Substitutions in a nanobody designed against an Alternaria EthD domain-containing protein

Target, the EthD domain-containing protein from Alternaria: MPGATAIVLYPRKEGSTFDKEYYLKTHMPLAMKHWGPHGLKSYAVSELSADGPYSISSVMEFDSQEAVGKAMQDPGTKEIMDDVKNFTNSEPILVHGNIIGTS

Starting nanobody (VHH), numbered sequentially along the chain: QLQLVESGGGLVQAGGSLRLSCTASGSTFVQGWFRQGPGKEREFVASILVEGGSTYYVDSVKGRFTISRDNAKNTLYLQMNSLKSEDTAVYYCAAISFVNGRLTFHWGKGTRVTVSS

Modelled complex:
Amino acid sequence: MPGATAIVLYPRKEGSTFDKEYYLKTHMPLAMKHWGPHGLKSYAVSELSADGPYSISSVMEFDSQEAVGKAMQDPGTKEIMDDVKNFTNSEPILVHGNIIGTS
Amino acid sequence: QLQLVESGGGLVQAGGSLRLSCTASGSTFVQGWFRQGPGKEREFVASILVEGGSTYYVDSVKGRFTISRDNAKNTLYLQMNSLKSEDTAVYYCAAISFVNGRLTFHWGKGTRVTVSS
Repeated sequence: MPGATAIVLYPRKEGSTFDKEYYLKTHMPLAMKHWGPHGLKSYAVSELSADGPYSISSVMEFDSQEAVGKAMQDPGTKEIMDDVKNFTNSEPILVHGNIIGTS
Repeated sequence: QLQLVESGGGLVQAGGSLRLSCTASGSTFVQGWFRQGPGKEREFVASILVEGGSTYYVDSVKGRFTISRDNAKNTLYLQMNSLKSEDTAVYYCAAISFVNGRLTFHWGKGTRVTVSS
């Protein structure tokens, strides 16, 4: 049973841009490279409906909340954070928490 | 704005020890140390999770350096033993804060460590 979710949301604002090809082909593989060893199991990237406040989401499944913390302490996390400017001018929001139910 | 203030750098002979300190002005999620040697890129040394105290080290310092925290003083330490000339660098305290869903990377001003042979 999966232990924790981390969700990255990119706000939809006037003038914001998002390079989906770079994100899928470069950024997310970079994240998996550094965070996979710390328990990042999978991710799903969604293009969100135009009527909402966010344009892109990445839902990441981690082994646990502890794994999320260990991932963040990896030195590659700075590289991941610094890479954001290469695909968007939007400032992402991160939320995370324990999984308390599945079907 | 989160501030990180380092101290404890200095001149030490090879084989010697130094202890670096870094006091943070606010809440942090991850704290750590990076270093930049002469003519080199800034490189990771060690990190610690504020919650739970999990530590992580670059291979070249394992067994010689120990990262720790004093939670009551909000102070990060790096105990450096068996120092080598290759450890000569400016050492930077670093932190990731997590406020209102935003992760932000913060740097201290650095403290110089010189290891003489």

All structures and binding outcomes described here were computed, and none was measured.

Variant 1. F105D replaced a binder phenylalanine that lay against target K78 with a short, acidic side chain. The substitution was predicted to impair binding severely. D105 still touched K78 and formed a salt bridge with it, and binder F34, A95 and I96 gained contacts with target K78 or T77, but binder S47 lost its hydrogen bond to the side chain of target Q73. An ion pair was probably a poor replacement for a broad nonpolar ring against the hydrocarbon part of the lysine. The starting design remained the parent.

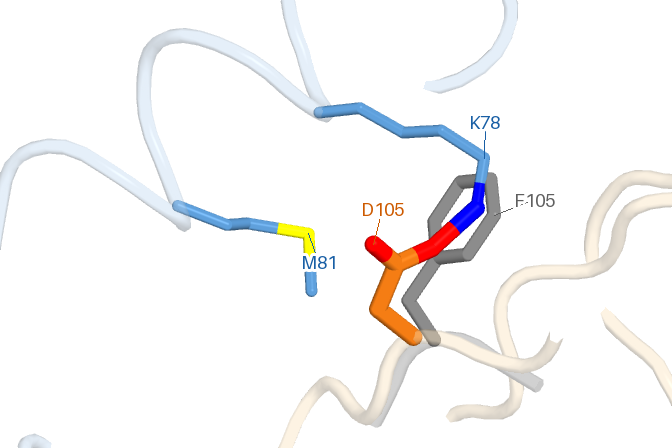
F105D beside target K78 and M81, with the old side chain in gray, the new one in orange and target residues in blue. These views use one predicted model apiece and draw its polar contacts as dashes; the text counts only contacts that most of the models share.

Variant 2. Binder R102, which rested on target E91 and I93 and formed a salt bridge with E91, was changed to tyrosine (R102Y). The modelled interface deteriorated, and the variant was dropped. Y102 kept contact with both target residues, and binder F34 reached target K78, but the salt bridge was gone. The neutral ring apparently reproduced the packing of arginine without making up for its charge.

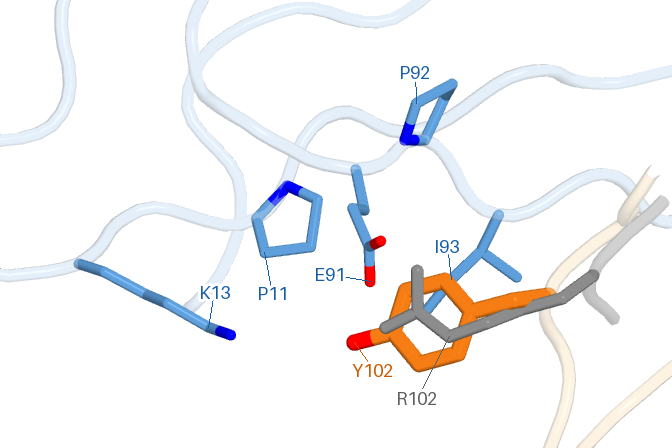
R102Y with target E91, P92 and I93, together with P11 and K13.

Variant 3. T104M put a longer, nonpolar side chain in place of a binder threonine that only grazed target M81. This was predicted to be very harmful, and threonine was retained. M104 likewise made only marginal contact with M81, so the added length brought no useful packing. The contacts did not explain why the penalty was so large.

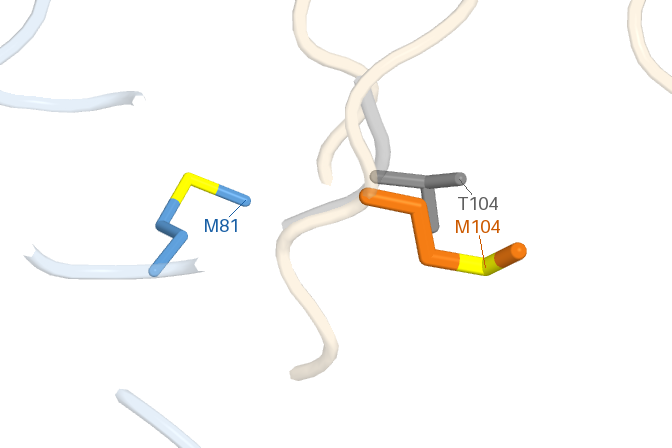
T104M and target M81.

Variant 4. In the parent, binder L49 sat against G69 in a target helix, and L49D exchanged it for aspartate. Predicted binding was greatly impaired, leaving the parent as it was. The variant could not be placed reliably on the target, so no new contacts could be assigned. Glycine leaves the helix backbone exposed, and covering such a patch is probably much easier for leucine than for a carboxylate that must shed water.

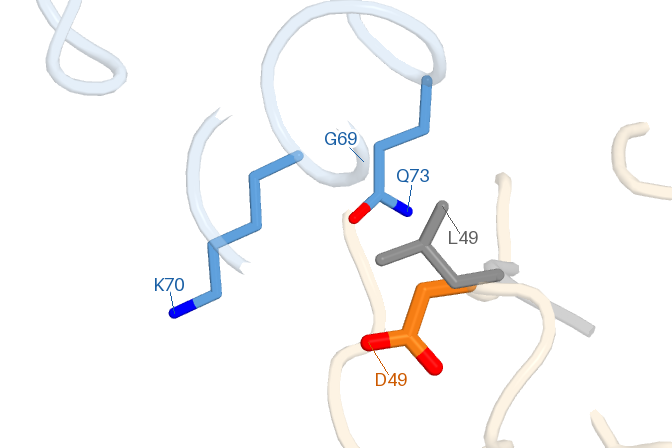
L49D laid onto the parent's pose, near target G69, K70 and Q73.

Variant 5. F105H exchanged the binder phenyl ring next to target K78 for a smaller, more polar imidazole. The modelled interface deteriorated sharply, and the substitution was not kept. No trustworthy binding geometry emerged. Taken with F105D, the result suggested that this position depended on a sizeable hydrophobic surface and that aromatic character alone was insufficient.

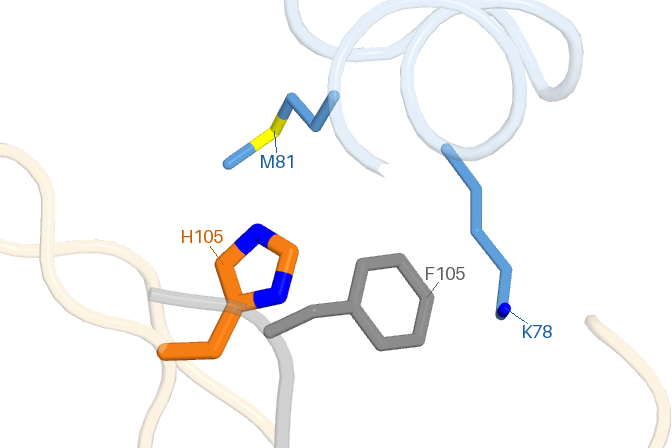
F105H with target K78 and M81.

Variant 6. Binder S54 was hydrogen-bonded to target Q73 through both its backbone and its hydroxyl, and S54Q gave it a longer polar side chain. The change was predicted to be strongly harmful, so serine stayed. The arrangement of the complex became uncertain. Although glutamine can also form hydrogen bonds, its amide lies farther from the backbone and may have been unable to reproduce the close geometry of serine.

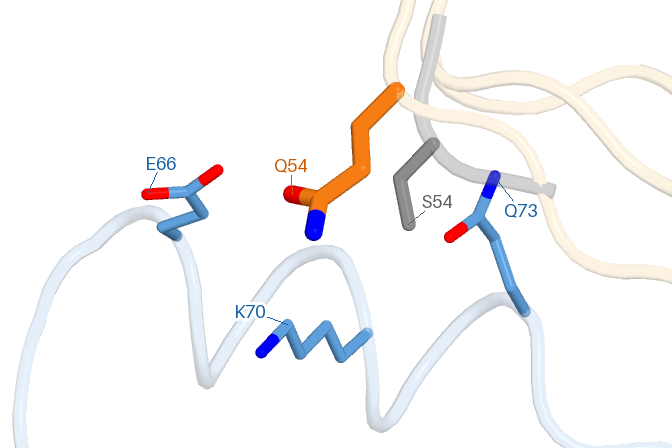
S54Q near target E66, K70 and Q73.

Variant 7. G101S added a small side chain to a binder glycine whose backbone was hydrogen-bonded to that of L94, in a target strand. The substitution was predicted to improve binding, and this variant became the parent. S101 preserved the backbone bond and also touched target I93. That contact may have contributed, but serine is also less flexible than glycine and may have steadied the loop in a conformation suited to pairing with the strand.

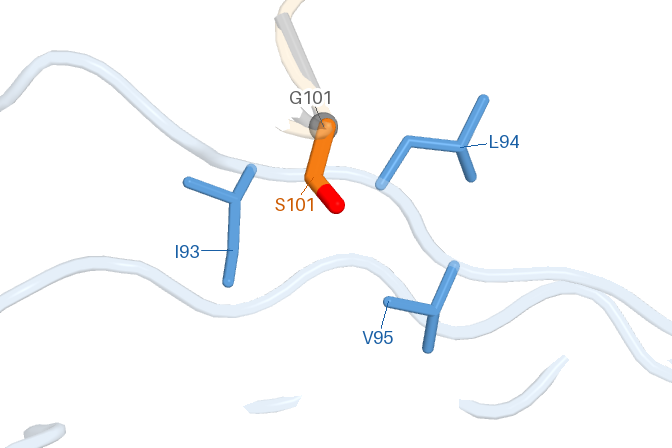
G101S alongside target I93, L94 and V95.

Variant 8. S47Y introduced a large aromatic residue where binder S47 formed hydrogen bonds with the backbone and side chain of target Q73. It was predicted to impair binding severely and was discarded. The model gave no dependable placement for the nanobody. Most likely the ring could not fit where serine approached the target so closely, and its hydroxyl would have projected too far to make the same bonds.

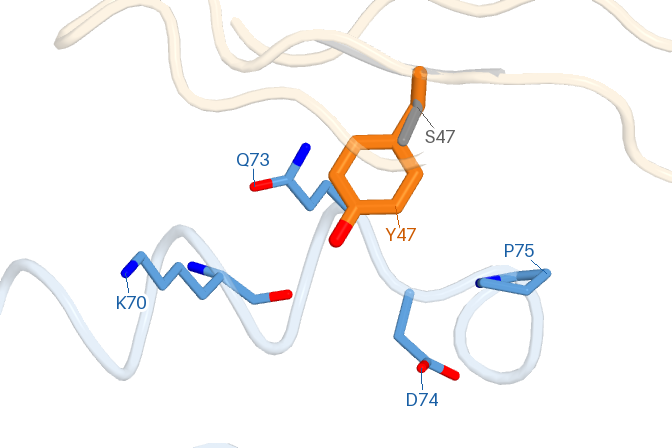
S47Y superimposed on the parent's pose, with target K70, Q73, D74 and P75.

Variant 9. T104R placed a long, positively charged side chain at the binder position where threonine made only glancing contact with target M81. The modelled interface improved, and T104R was carried forward with G101S. R104 formed a salt bridge with target E91, already the partner of binder R102, while binder L49 lost a contact with target Q73. Because methionine had fared badly here, the gain was more plausibly due to a charge that reached E91 than to length alone.

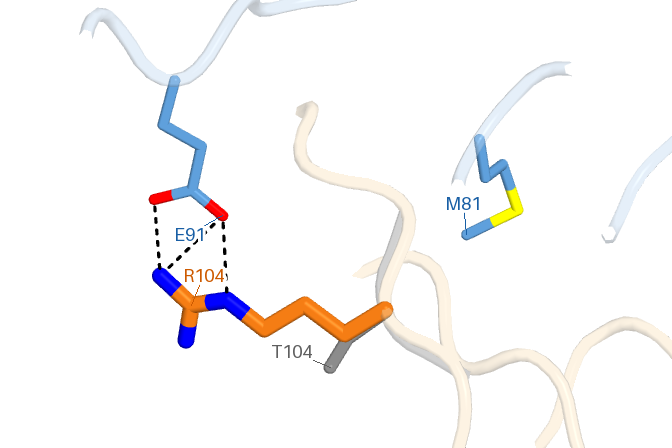
T104R with target M81 and E91.

Variant 10. R102Y was made again, now in the parent carrying G101S+T104R, where binder R102 still touched target I93 and was ion-paired with target E91. The substitution was predicted to be harmful and was not adopted. Y102 lay against target E91, P92 and I93 without a salt bridge. Binder F29 gained contacts with target G69 and H96, and binder F105 with target M81, whereas binder L103 came away from target L94. The nearby binder R104 apparently did not make the charge at position 102 dispensable.

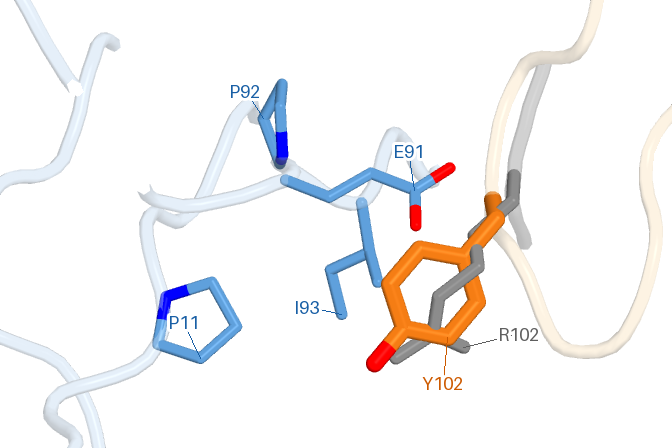
R102Y beside target P11, E91, P92 and I93.

Variant 11. R102Q substituted a neutral amide for the same binder arginine, the neighbour of target E91 and I93. The modelled interface deteriorated markedly, and arginine was kept. Q102 touched only I93, having lost both the packing and the salt bridge with E91. The shifts elsewhere in variant 10 recurred, and binder F98 also lost contact with target H96. Glutamine may have done worse than tyrosine because it gave up contact surface as well as charge.

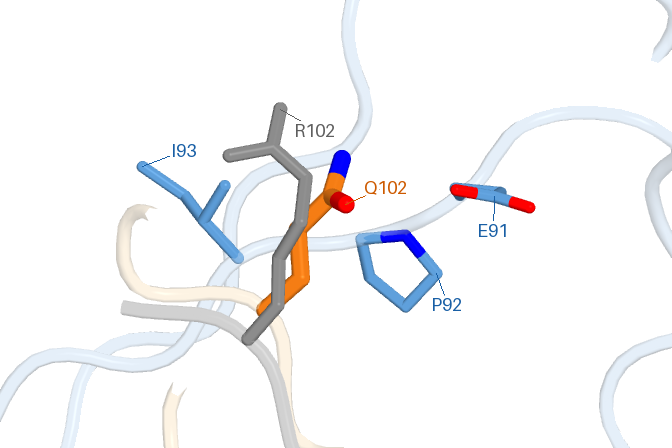
R102Q with target E91, P92 and I93.

Variant 12. Binder T55, which scarcely reached target Q73, was replaced by leucine (T55L). This was predicted to be harmless but offered no advantage, so the parent was unchanged. L55 stayed at the fringe of Q73, and binder V30 lost its contact with target M72. The side chain at position 55 probably contributed little to the interface in either form.

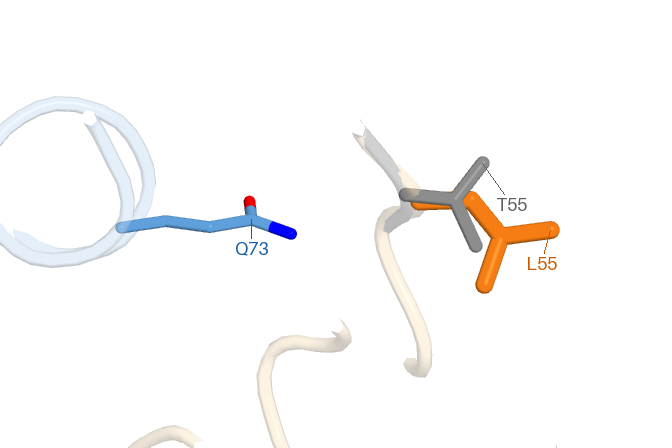
T55L and target Q73.

Variant 13. S101E put glutamate in place of the binder serine that touched target I93 and shared a backbone hydrogen bond with target L94. Predicted binding was essentially unchanged, and S101 stayed in the parent. E101 maintained the backbone bond and leaned on L94 instead of I93. The I93 contact therefore seemed replaceable, consistent with the idea that backbone pairing by a residue less flexible than glycine mattered more than the particular side chain.

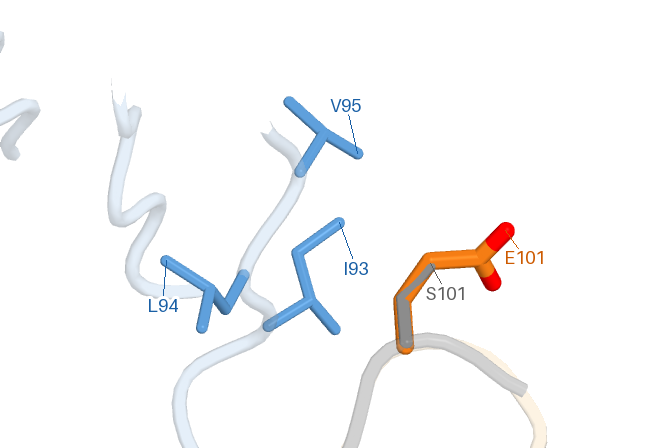
S101E alongside target I93, L94 and V95.

Variant 14. L103Y enlarged a binder leucine that rested against target L94. The substitution was predicted to impair binding and was set aside. Y103 contacted target M72 and L94 and formed a hydrogen bond with target H96, but binder F98 lost its packing against both L94 and H96. The tyrosine appeared to compete with F98 for the same patch, and its new interactions were presumably worth less than those it displaced.

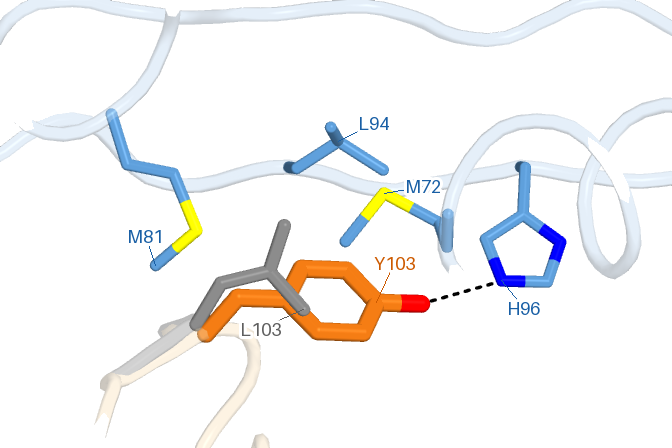
L103Y among target M72, M81, L94 and H96.

Variant 15. S54D introduced a short acidic residue at the binder serine whose backbone and hydroxyl both bonded to target Q73. The modelled interface deteriorated, and the parent was retained. D54 kept only the backbone bond and lay close to the negatively charged target E66. Charge repulsion and the missing hydroxyl bond probably outweighed the contacts gained between binder L49 and target Q73 and between binder I96 and target M81.

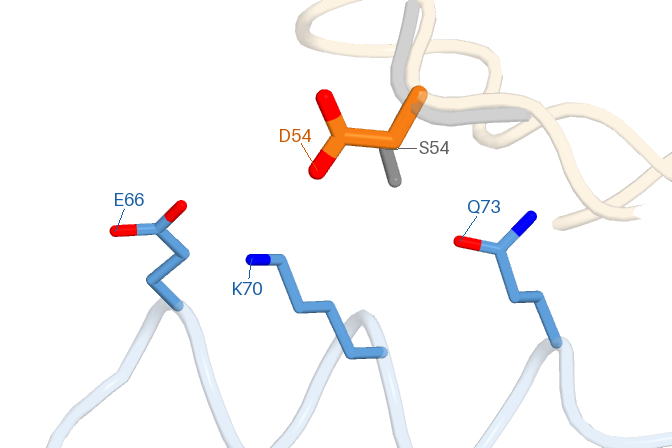
S54D near target E66, K70 and Q73.

Variant 16. F29W exchanged a binder phenylalanine in contact with target M72 for the larger tryptophan. It was predicted to be helpful and joined G101S+T104R in the parent. W29 spanned V68 and M72 on the target helix and L94 and H96 on the target strand. Binder L103 also gained contact with M72, and binder L49 with target Q73. The indole likely covered this largely nonpolar patch more completely and, unlike tyrosine at position 103, did so without displacing binder F98.

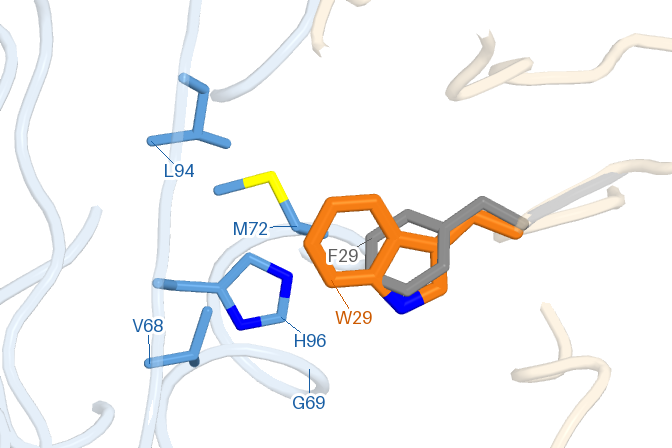
F29W with target V68, G69, M72, L94 and H96.

Variant 17. R102K put lysine in place of the binder arginine that lay on target E91 and I93 and formed a salt bridge with E91. The exchange was predicted to be harmless, with no clear gain, and was not carried forward. K102 reproduced both the packing and the salt bridge. Set against the tyrosine and glutamine variants, this suggested that the position needed a positive charge on a long side chain, which either basic residue could supply.

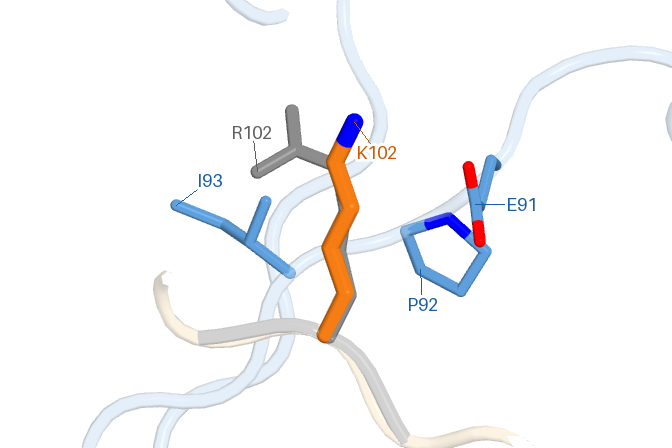
R102K beside target E91, P92 and I93.

Variant 18. S47I placed a branched, nonpolar side chain at the binder serine that was hydrogen-bonded to the backbone and side chain of target Q73. The substitution was predicted to be highly harmful, and the parent stood. No reliable model of the complex was obtained. Isoleucine lacks a hydroxyl and, like tyrosine, is bulkier than serine, so both results pointed to a need for a small polar residue here.

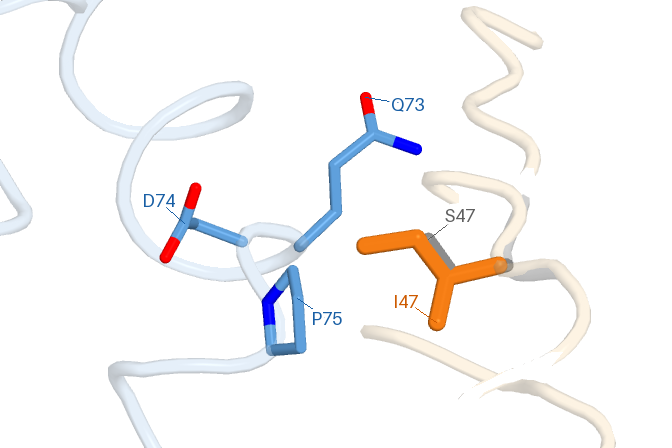
S47I laid onto the parent's pose, with target Q73, D74 and P75.

The best design overall was F29W+G101S+T104R. Its interface was modelled with confidence, and the combined substitutions were predicted to improve binding greatly over the starting design.

Final sequence: QLQLVESGGGLVQAGGSLRLSCTASGSTWVQGWFRQGPGKEREFVASILVEGGSTYYVDSVKGRFTISRDNAKNTLYLQMNSLKSEDTAVYYCAAISFVNSRLRFHWGKGTRVTVSS

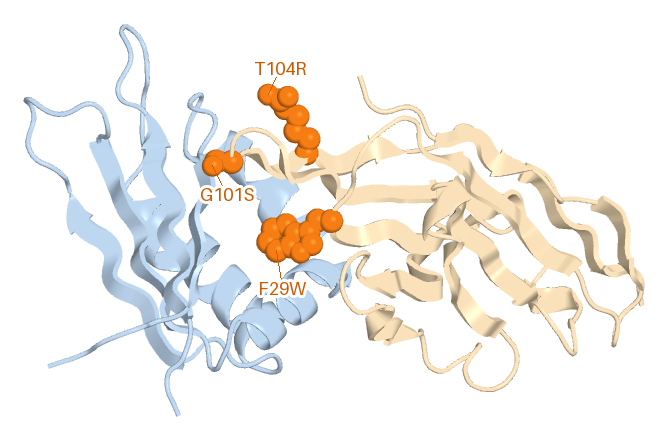
The whole final complex, with the target in pale blue, the binder in pale orange and the side chains of F29W+G101S+T104R as orange spheres.

The predictions favored a binder that covered the target patch formed by V68, M72, L94 and H96 with hydrophobic side chains: tryptophan at position 29, supported by V30, F98 and L103. Along the target strand, they favored a backbone hydrogen bond from binder position 101 to target L94, with serine preferred to glycine and glutamate about as good as serine. Target E91 was best met by long, positively charged side chains, arginine or lysine at binder position 102 and arginine at 104. Around target Q73, the preference was for the small hydrogen-bonding serines at binder positions 47 and 54. Nonpolar packing completed the modelled interface, with binder L49 on target G69, binder F44 and Y56 on target P75, binder I96 on target M81, and binder F105 and W107 on target K78.

The predictions disfavored larger residues at binder positions 47 and 54, including an acid near target E66, as well as polar replacements for binder L49 or F105, a neutral residue at 102 and methionine at 104. A new salt bridge or hydrogen bond was not in itself enough to improve predicted binding, as aspartate at 105 and tyrosine at 103 showed. The favored substitutions added interactions while leaving the main existing ones in place.